# Side-chain swaps in a minibinder against a PemK/MazF family toxin

The target is a bacterial PemK/MazF family toxin from a type II toxin-antitoxin system. All structures and outcomes described here are computed predictions that no measurement has verified.

Target sequence: MVHGRGIQTLTQFEIWWADLPKPAGRRPVLLLSRSSAYSYLHKFIVAEITTTVRGIPIEVALGTREGLHKTCVVNCDNLRTIARSALVRKLGSLHPGRHPEVKRAVGYAFSWIELIGLI

Starting binder, 68 residues: GEEEEEEDSDYGASSAAAAAAARSREYLVDRLREALGLQGASEDEVVIRFASKFLDDEELRRFLRLRQ

Predicted complex (target, then binder):
């Protein structure tokens, strides 16, 4: 159960600490499932966040503005589905003006011209 | 002097870094297939199902139109 008080709504592109299966363990993740889904889904898609930077187009840089303690990237080719119960606490969210960066990175990772061109 | 040498391999967890390396499209689609529980689904089915979970309705309609 997420520990938040009051209204605990989840929104696409929020950043949360999450307990992932071994060997990853507790890691920050970026919520990728569309916002309308969180009211009825028990599992949803996230991208892992890591401090290991490779400098490739599928990475999106994140930092203290997103609630992270140091410079990180989200790897848009390393997606997984997690249970809502795996979320530990919210760290922050990606500014709406940066959402296209993530969508473009997903498009590059999977070579989806339709997604790259949509943004 | 020159920048040393160094390689940045000491900066982070190596197992997550290995998973972050660029992957072939086939590998990535297989990971999505597993994550979405779509055993046996074609690549096209996996892509459409992921897009339906990732994009809002307007974006999804445009995405599907562009794939025709």
């Amino acid at each position: 159960m997420v520990h938040g008080r009051g209204i605990q709504t989840l929104t696409q592109f929020e950043i949360w600490w999450a307990d992932l299966p071994k060997p990853a363990g507790r890691r920050p993740v970026l919520l990728l499932s569309r916002s309308s889904a969180y009211s009825y889904l028990h599992k949803f898609i996230v991208a892992e966040i890591t401090t290991t930077v490779r400098g490739i187009p599928i990475e999106v840089a994140l930092g203290t503005r997103e609630g992270l303690h140091k410079t990180c990237v989200v790897n848009c080719d390393n997606l997984r589905t997690i249970a809502r119960s795996a979320l530990v606490r919210k760290l922050g969210s990606l500014h709406p003006g940066r959402h296209p960066e993530v969508k473009r990175a997903v498009g590059y990772a999977f070579s989806w011209i339709e997604l790259i061109g949509l943004i | 002097g020159e920048e040393e040498e160094e390689e940045d391999s000491d900066y982070g967890a190596s197992s997550a870094a290995a998973a972050a390396a660029a992957r072939s499209r086939e590998y990535l689609v297989d990971r999505l297939r597993e994550a979405l529980g779509l055993q046996g689904a074609s690549e096209d089915e996996v892509v459409i199902r992921f897009a339906s979970k990732f994009l809002d309705d307007e974006e999804l309609r445009r995405f599907l139109r562009l794939r025709q």

The site on the target combines a helical region (Val106, Phe110, Leu115), strands (Ile45, Leu79, Thr81) and loops (Arg34, Asp77, Trp112). The binder meets it with three helices. Each variant is made from, and compared with, the best design so far, called the parent.

## Alanine 35 to glutamate, lysine 53 to glutamine

Binder Ala35 makes a backbone hydrogen bond to target Thr81. Lys53 pairs its backbone with that of target Arg34 and rests on Ile45. The predicted effect of the swaps on binding is an improvement, and this variant becomes the parent.

Gln53 preserves the lysine's contacts, while Glu35 packs against target Arg80 and adds hydrogen bonds to Thr81. These additions plausibly help, although neither swap is tested alone.

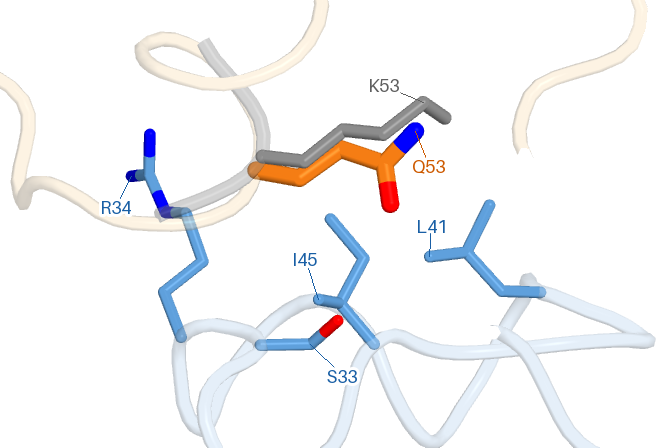
Lysine 53 to glutamine near target Arg34 and Ile45, with the old side chain gray, the new one orange and target residues blue. The close-ups each come from a single predicted structure, whose polar contacts are dashed; the text counts only contacts that most of the models share.

## Alanine 21 to arginine, arginine 25 to isoleucine, leucine 28 to arginine

In the binder's first helix, Ala21 only grazes the target, Arg25 lies against target Phe110, and Leu28 contacts Asp77, Ala109 and Phe110. Put simply, these swaps are predicted to make the binder hold more tightly, and all are carried forward.

The pose shifts. Arg21 hydrogen-bonds to the backbone of target Tyr108, and Ile25 covers Phe110 and Ser111. Arg28 retains the leucine's packing while adding a salt bridge to target Asp77 and a hydrogen bond to the Ala109 backbone. Its long stem and charged tip seem suited to this partly nonpolar, partly acidic patch.

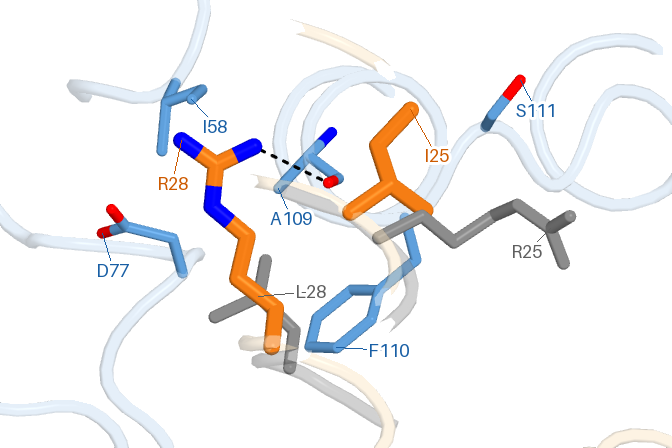
Leucine 28 to arginine and arginine 25 to isoleucine near target Asp77, Ala109, Phe110 and Ser111.

## Leucine 32 to phenylalanine, glutamate 35 to threonine, phenylalanine 50 to valine

Binder Leu32 touches target Leu79, Phe110 and Trp112, and Glu35 bonds to Thr81. Phe50, in the second helix, spans target Ile45, Leu79, Val106 and Trp112. This binder is a far weaker predicted hit than the parent.

Val50 reaches only target Trp112, Phe32 loses that residue, and Thr35 keeps just the backbone bond to Thr81. Poorer filling of the hydrophobic surface probably adds to the polar loss.

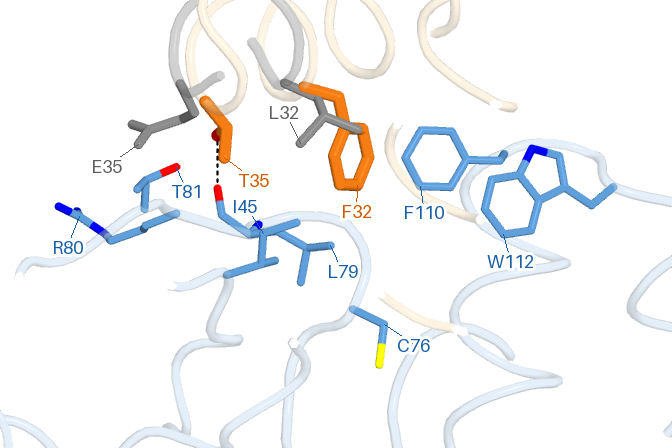
Glutamate 35 to threonine and leucine 32 to phenylalanine near target Leu79, Thr81, Phe110 and Trp112.

## Glutamate 2 to glutamine, leucine 36 to tryptophan, valine 47 to isoleucine

Binder Glu2 has no steady target contact, Leu36 rests on target Ile45, and Val47 on Trp112. The computed verdict is much worse binding.

The new residues have the same partners, but the pose moves and binder Leu32 loses target Leu79 and Trp112. Extra bulk at 36 or 47 may displace the first helix.

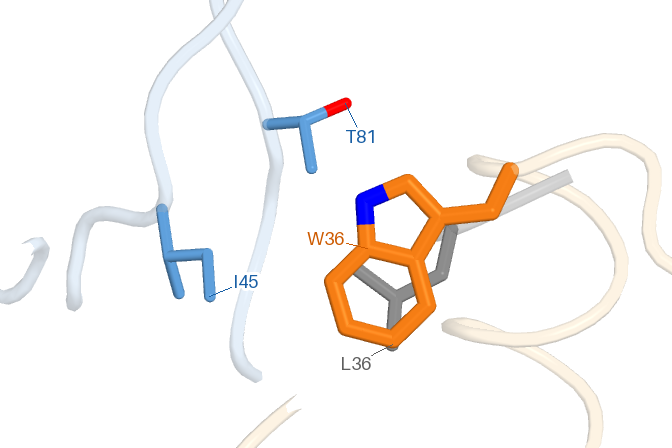
Leucine 36 to tryptophan near target Ile45 and Thr81.

## Glutamate 3 to alanine, alanine 13 to glutamate

Neither of these binder loop residues touches the target consistently. The variant is expected to bind on par with the parent, which is retained.

In a shifted pose, Glu13 hydrogen-bonds to target Thr52 and Asn75, while Ala3 remains free. Binder Arg21 and Arg31 lose their bonds to target Tyr108 and Asn78, so gains and losses may cancel.

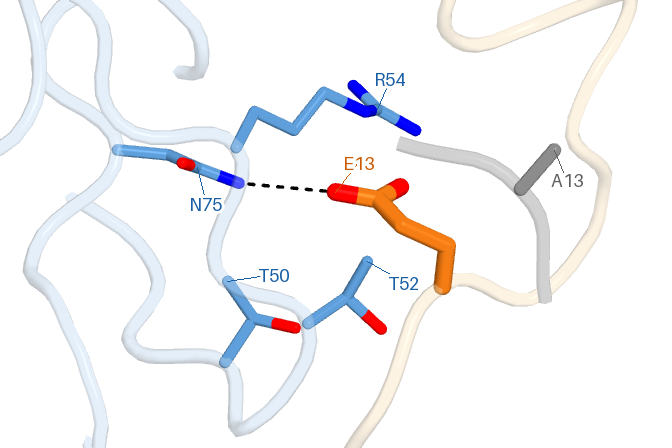
Alanine 13 to glutamate near target Thr52 and Asn75, with the old binder superimposed on the new pose.

## Isoleucine 25 to arginine, glutamate 35 to alanine

Binder Ile25 lies on target Phe110 and Ser111, and Glu35 engages Arg80 and Thr81. The modelled effect on binding is a reduction.

Arg25 keeps the isoleucine's partners, but Ala35 retains only the backbone bond and packing against target Arg80. The missing carboxylate is a likely cause, though binder Arg21 also loses its hydrogen bond.

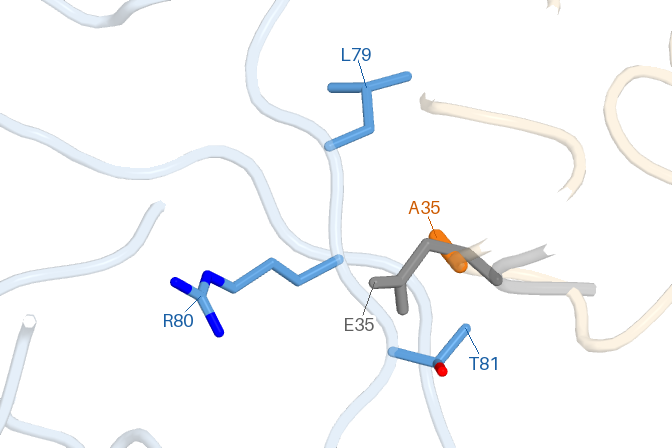
Glutamate 35 to alanine near target Leu79, Arg80 and Thr81.

## Serine 52 to tryptophan, leucine 55 to arginine

Binder Ser52 brushes target Arg34. Leu55, in the following loop, bonds to Arg34 through its backbone and packs on Leu118. In short, the swaps are expected to loosen binding greatly.

The complex cannot be modelled reliably, so no contacts explain the result. A bulky ring, or a positive charge near target Arg34, could be responsible.

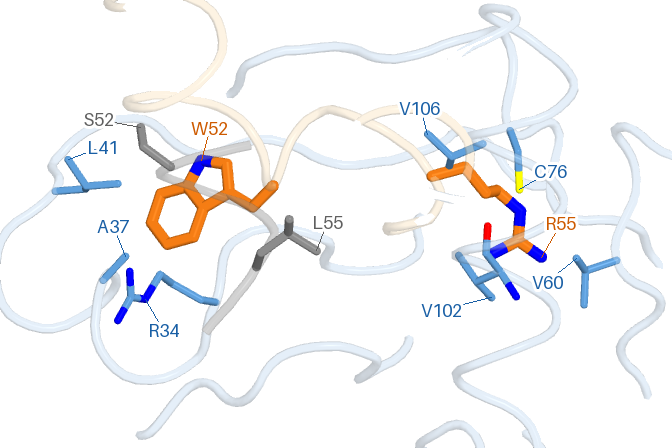
Serine 52 to tryptophan and leucine 55 to arginine near target Arg34 and Leu41, with the variant superimposed on the parent's pose.

## Isoleucine 25 to threonine, arginine 62 to serine

Binder Ile25 covers target Phe110 and Ser111, while Arg62, in the third helix, leans on Leu118. The resulting binder is predicted to be weaker than the parent.

Thr25 gains a hydrogen bond to target Ser111, and Ser62 still touches Leu118. However, the pose shifts and binder Arg21, Arg31 and Leu32 lose contacts, which may outweigh the new bond.

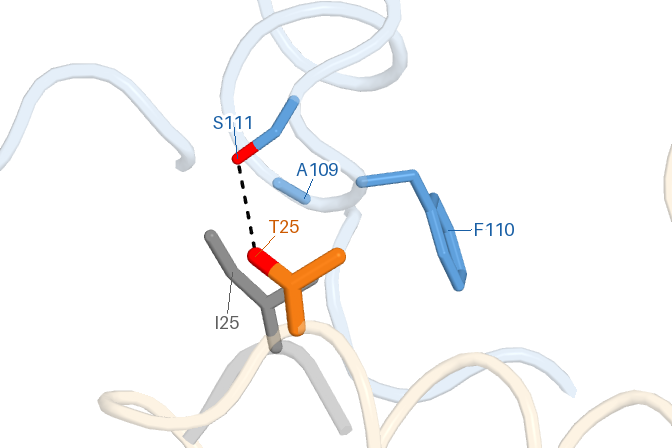
Isoleucine 25 to threonine near target Ala109, Phe110 and Ser111.

## Isoleucine 25 to arginine, valine 47 to alanine

Binder Ile25 contacts target Phe110 and Ser111, and Val47 contacts Trp112. The prediction is no appreciable difference in binding, and the parent stays.

Both replacements keep their partners, and losing the bond from binder Arg21 to target Tyr108 appears tolerable. This result suggests that the earlier decline with Arg25 and Ala35 owes more to removing Glu35.

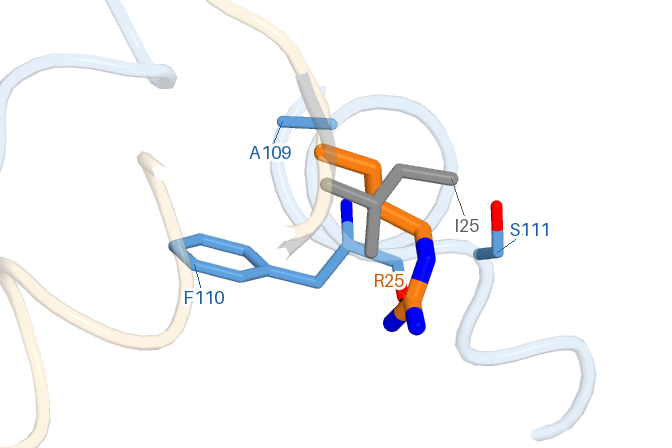
Isoleucine 25 to arginine near target Ala109, Phe110 and Ser111.

## Arginine 21 to valine, glutamate 35 to leucine

Binder Arg21 bonds to the backbone of target Tyr108, and Glu35 to Thr81. This variant is expected to bind far more weakly than the parent.

Val21 makes no lasting contact. Leu35 spreads over target Ile45, Leu79, Arg80 and Thr81 without hydrogen bonds, and binder Leu32 and Leu36 lose packing as the pose shifts. Nonpolar contact seems a poor substitute for the glutamate's bonds.

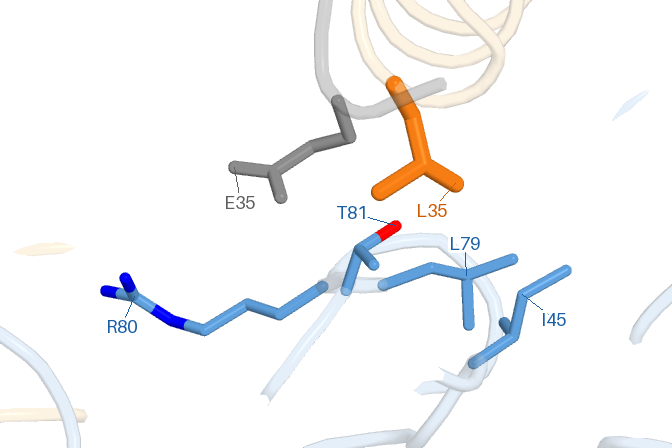
Glutamate 35 to leucine near target Ile45, Leu79, Arg80 and Thr81.

## Arginine 21 to glutamate, arginine 28 to glutamine, aspartate 57 to phenylalanine

Binder Arg21 contacts target Tyr108, while Arg28 and Asp57 form salt bridges with target Asp77 and Arg34, respectively. The predicted effect on binding is a large reduction.

Glu21 and Phe57 have no steady partners, and Gln28 merely packs against target Asp77 and Phe110. The pose moves, plausibly because charge pairs on separate helices disappear together.

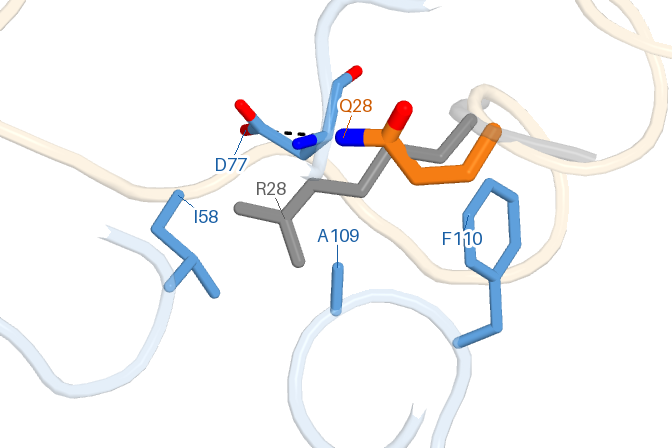
Arginine 28 to glutamine near target Asp77, Ala109 and Phe110.

## Aspartate 57 to glutamate, arginine 62 to proline

In the binder's third helix, Asp57 pairs with target Arg34 and Arg62 touches Leu118. Put simply, the swaps are predicted to weaken the binder's grip.

Glu57 loses the salt bridge despite keeping its charge, and binder Leu55 loses its bond to target Arg34. Pro62 still touches target Leu118 but may distort the helix, so side-chain length and backbone shape are both possible causes.

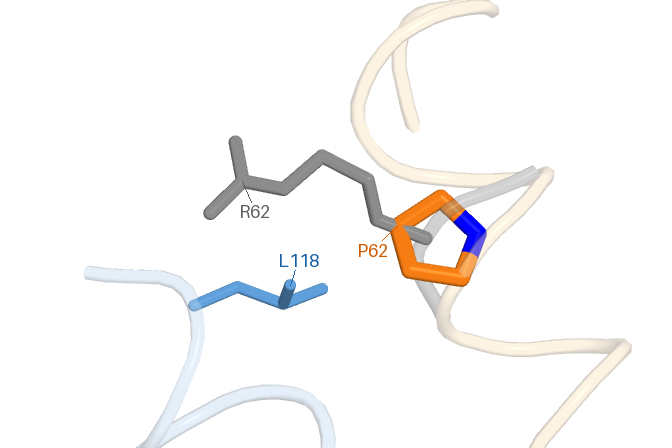
Arginine 62 to proline near target Leu118.

## Arginine 28 to aspartate, phenylalanine 54 to tyrosine

Binder Arg28 bonds to target Asp77 and Ala109. Phe54 sits against target Leu32, Lys103 and Leu115, with a backbone bond to Gln12. This binder is a much weaker hit in the prediction.

In a shifted pose, Asp28 touches only target Phe110, and Tyr54 trades Leu115 for Val106. Repulsion from target Asp77 is a likely contributor, although the tyrosine's hydroxyl may also carry a cost.

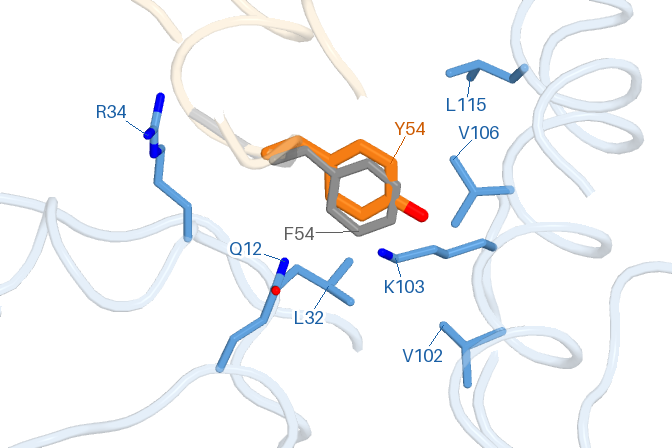
Phenylalanine 54 to tyrosine near target Leu32, Lys103, Val106 and Leu115.

## Glutamate 2 to arginine, leucine 36 to arginine

Binder Glu2 has no stable partner, and Leu36 packs against target Ile45. The computed verdict is far poorer binding.

Arg2 stays free and Arg36 still touches target Ile45, but the pose changes and binder Arg21, Ile25 and Leu32 lose contacts. Like tryptophan, arginine may be too large here, and its charge suits an isoleucine neighbor poorly.

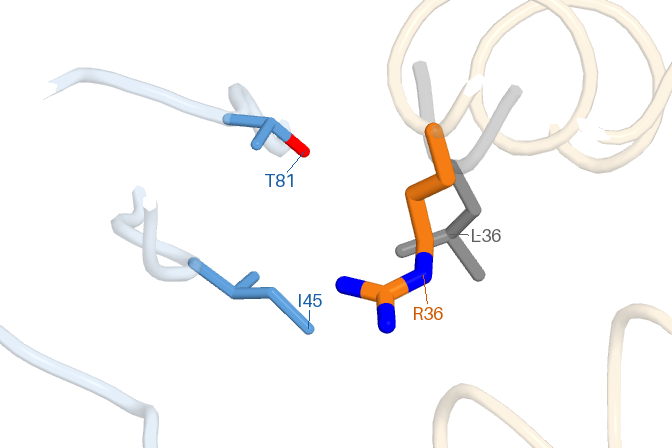
Leucine 36 to arginine near target Ile45 and Thr81.

## Valine 29 to leucine, valine 47 to alanine

Binder Val29 just reaches target Phe110, and Val47 rests on Trp112. The variant is predicted to bind more strongly, and it becomes the parent.

Leu29 lightly touches both target rings, Ala47 stays on Trp112, and binder Glu43 gains a hydrogen bond to that tryptophan. Ala47 gives no net gain alongside Arg25, so Leu29, or the combination, may improve the fit around target Trp112.

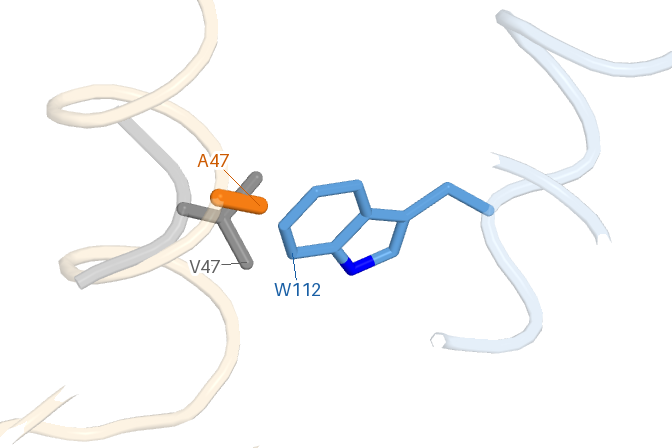
Valine 47 to alanine near target Trp112.

## Arginine 28 to valine, leucine 32 to aspartate, arginine 62 to lysine

Binder Arg28 pairs with target Asp77, Leu32 packs on Leu79, Phe110 and Trp112, and Arg62 skims Leu118. The modelled effect on binding is a large reduction.

The pose shifts, leaving Val28 on target Leu79, Asp32 bonded to Lys43 and Thr81, and Lys62 on Leu118. Binder Glu35 loses target Arg80. The new polar bonds apparently cannot replace the hydrophobic packing and the original salt bridges.

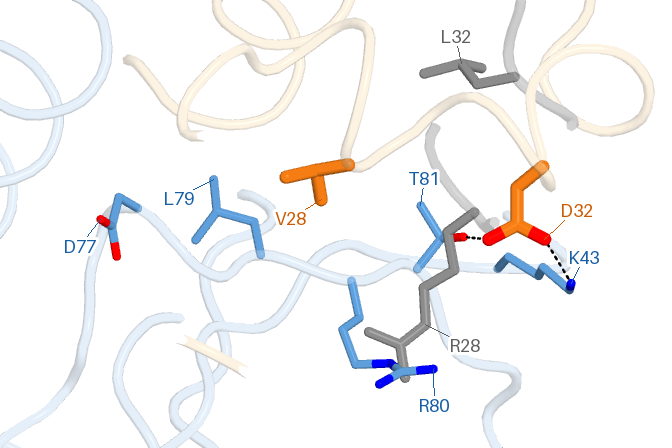
Arginine 28 to valine and leucine 32 to aspartate near target Lys43, Asp77, Leu79 and Thr81, with the old binder superimposed on the new pose.

## Final design

The best design carries Arg21, Ile25, Arg28, Leu29, Glu35, Ala47 and Gln53. Its interface is modelled with confidence, and its predicted binding is far better than that of the starting binder.

Final sequence: GEEEEEEDSDYGASSAAAAARARSIEYRLDRLREELGLQGASEDEVAIRFASQFLDDEELRRFLRLRQ

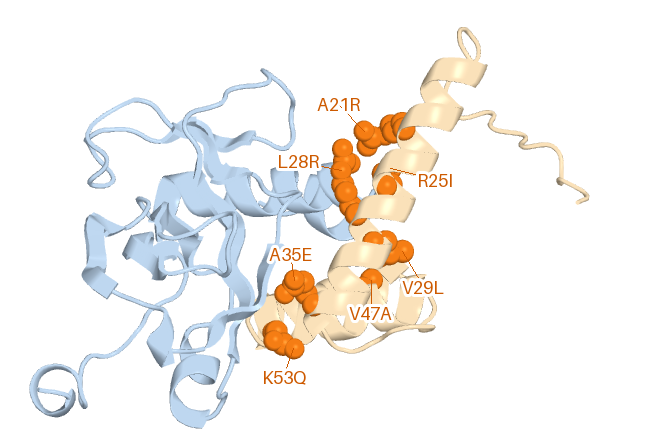
The final complex, with the target pale blue, the binder pale orange and side chains that differ from the start as orange spheres.

## What the target wants from a binder

The predictions favor a hydrophobic center, with binder Leu32, Leu36 and Phe50 covering target Ile45, Leu79, Val106, Phe110 and Trp112, and Phe54 and Leu55 extending the packing. Around it, they favor arginine at 28 for target Asp77, glutamate at 35 for Arg80 and Thr81, and aspartate at 57 for Arg34. Salt bridges from binder Glu59 and Arg67 to target Lys103 and Glu114 persist, but those positions are untested.

Binder position 25 appears to accept isoleucine or arginine, and alanine suffices at 47, faring best alongside leucine at 29. Extra contacts from the N-terminal loop bring no evident gain.

Because swaps are always grouped, single-position preferences remain inferences. The predictions disfavor bulky or charged replacements at binder positions 32 and 36, a small residue at 50, loss of the charges at 28 and 35, and disturbance of the segment from 52 to 57 that holds target Arg34.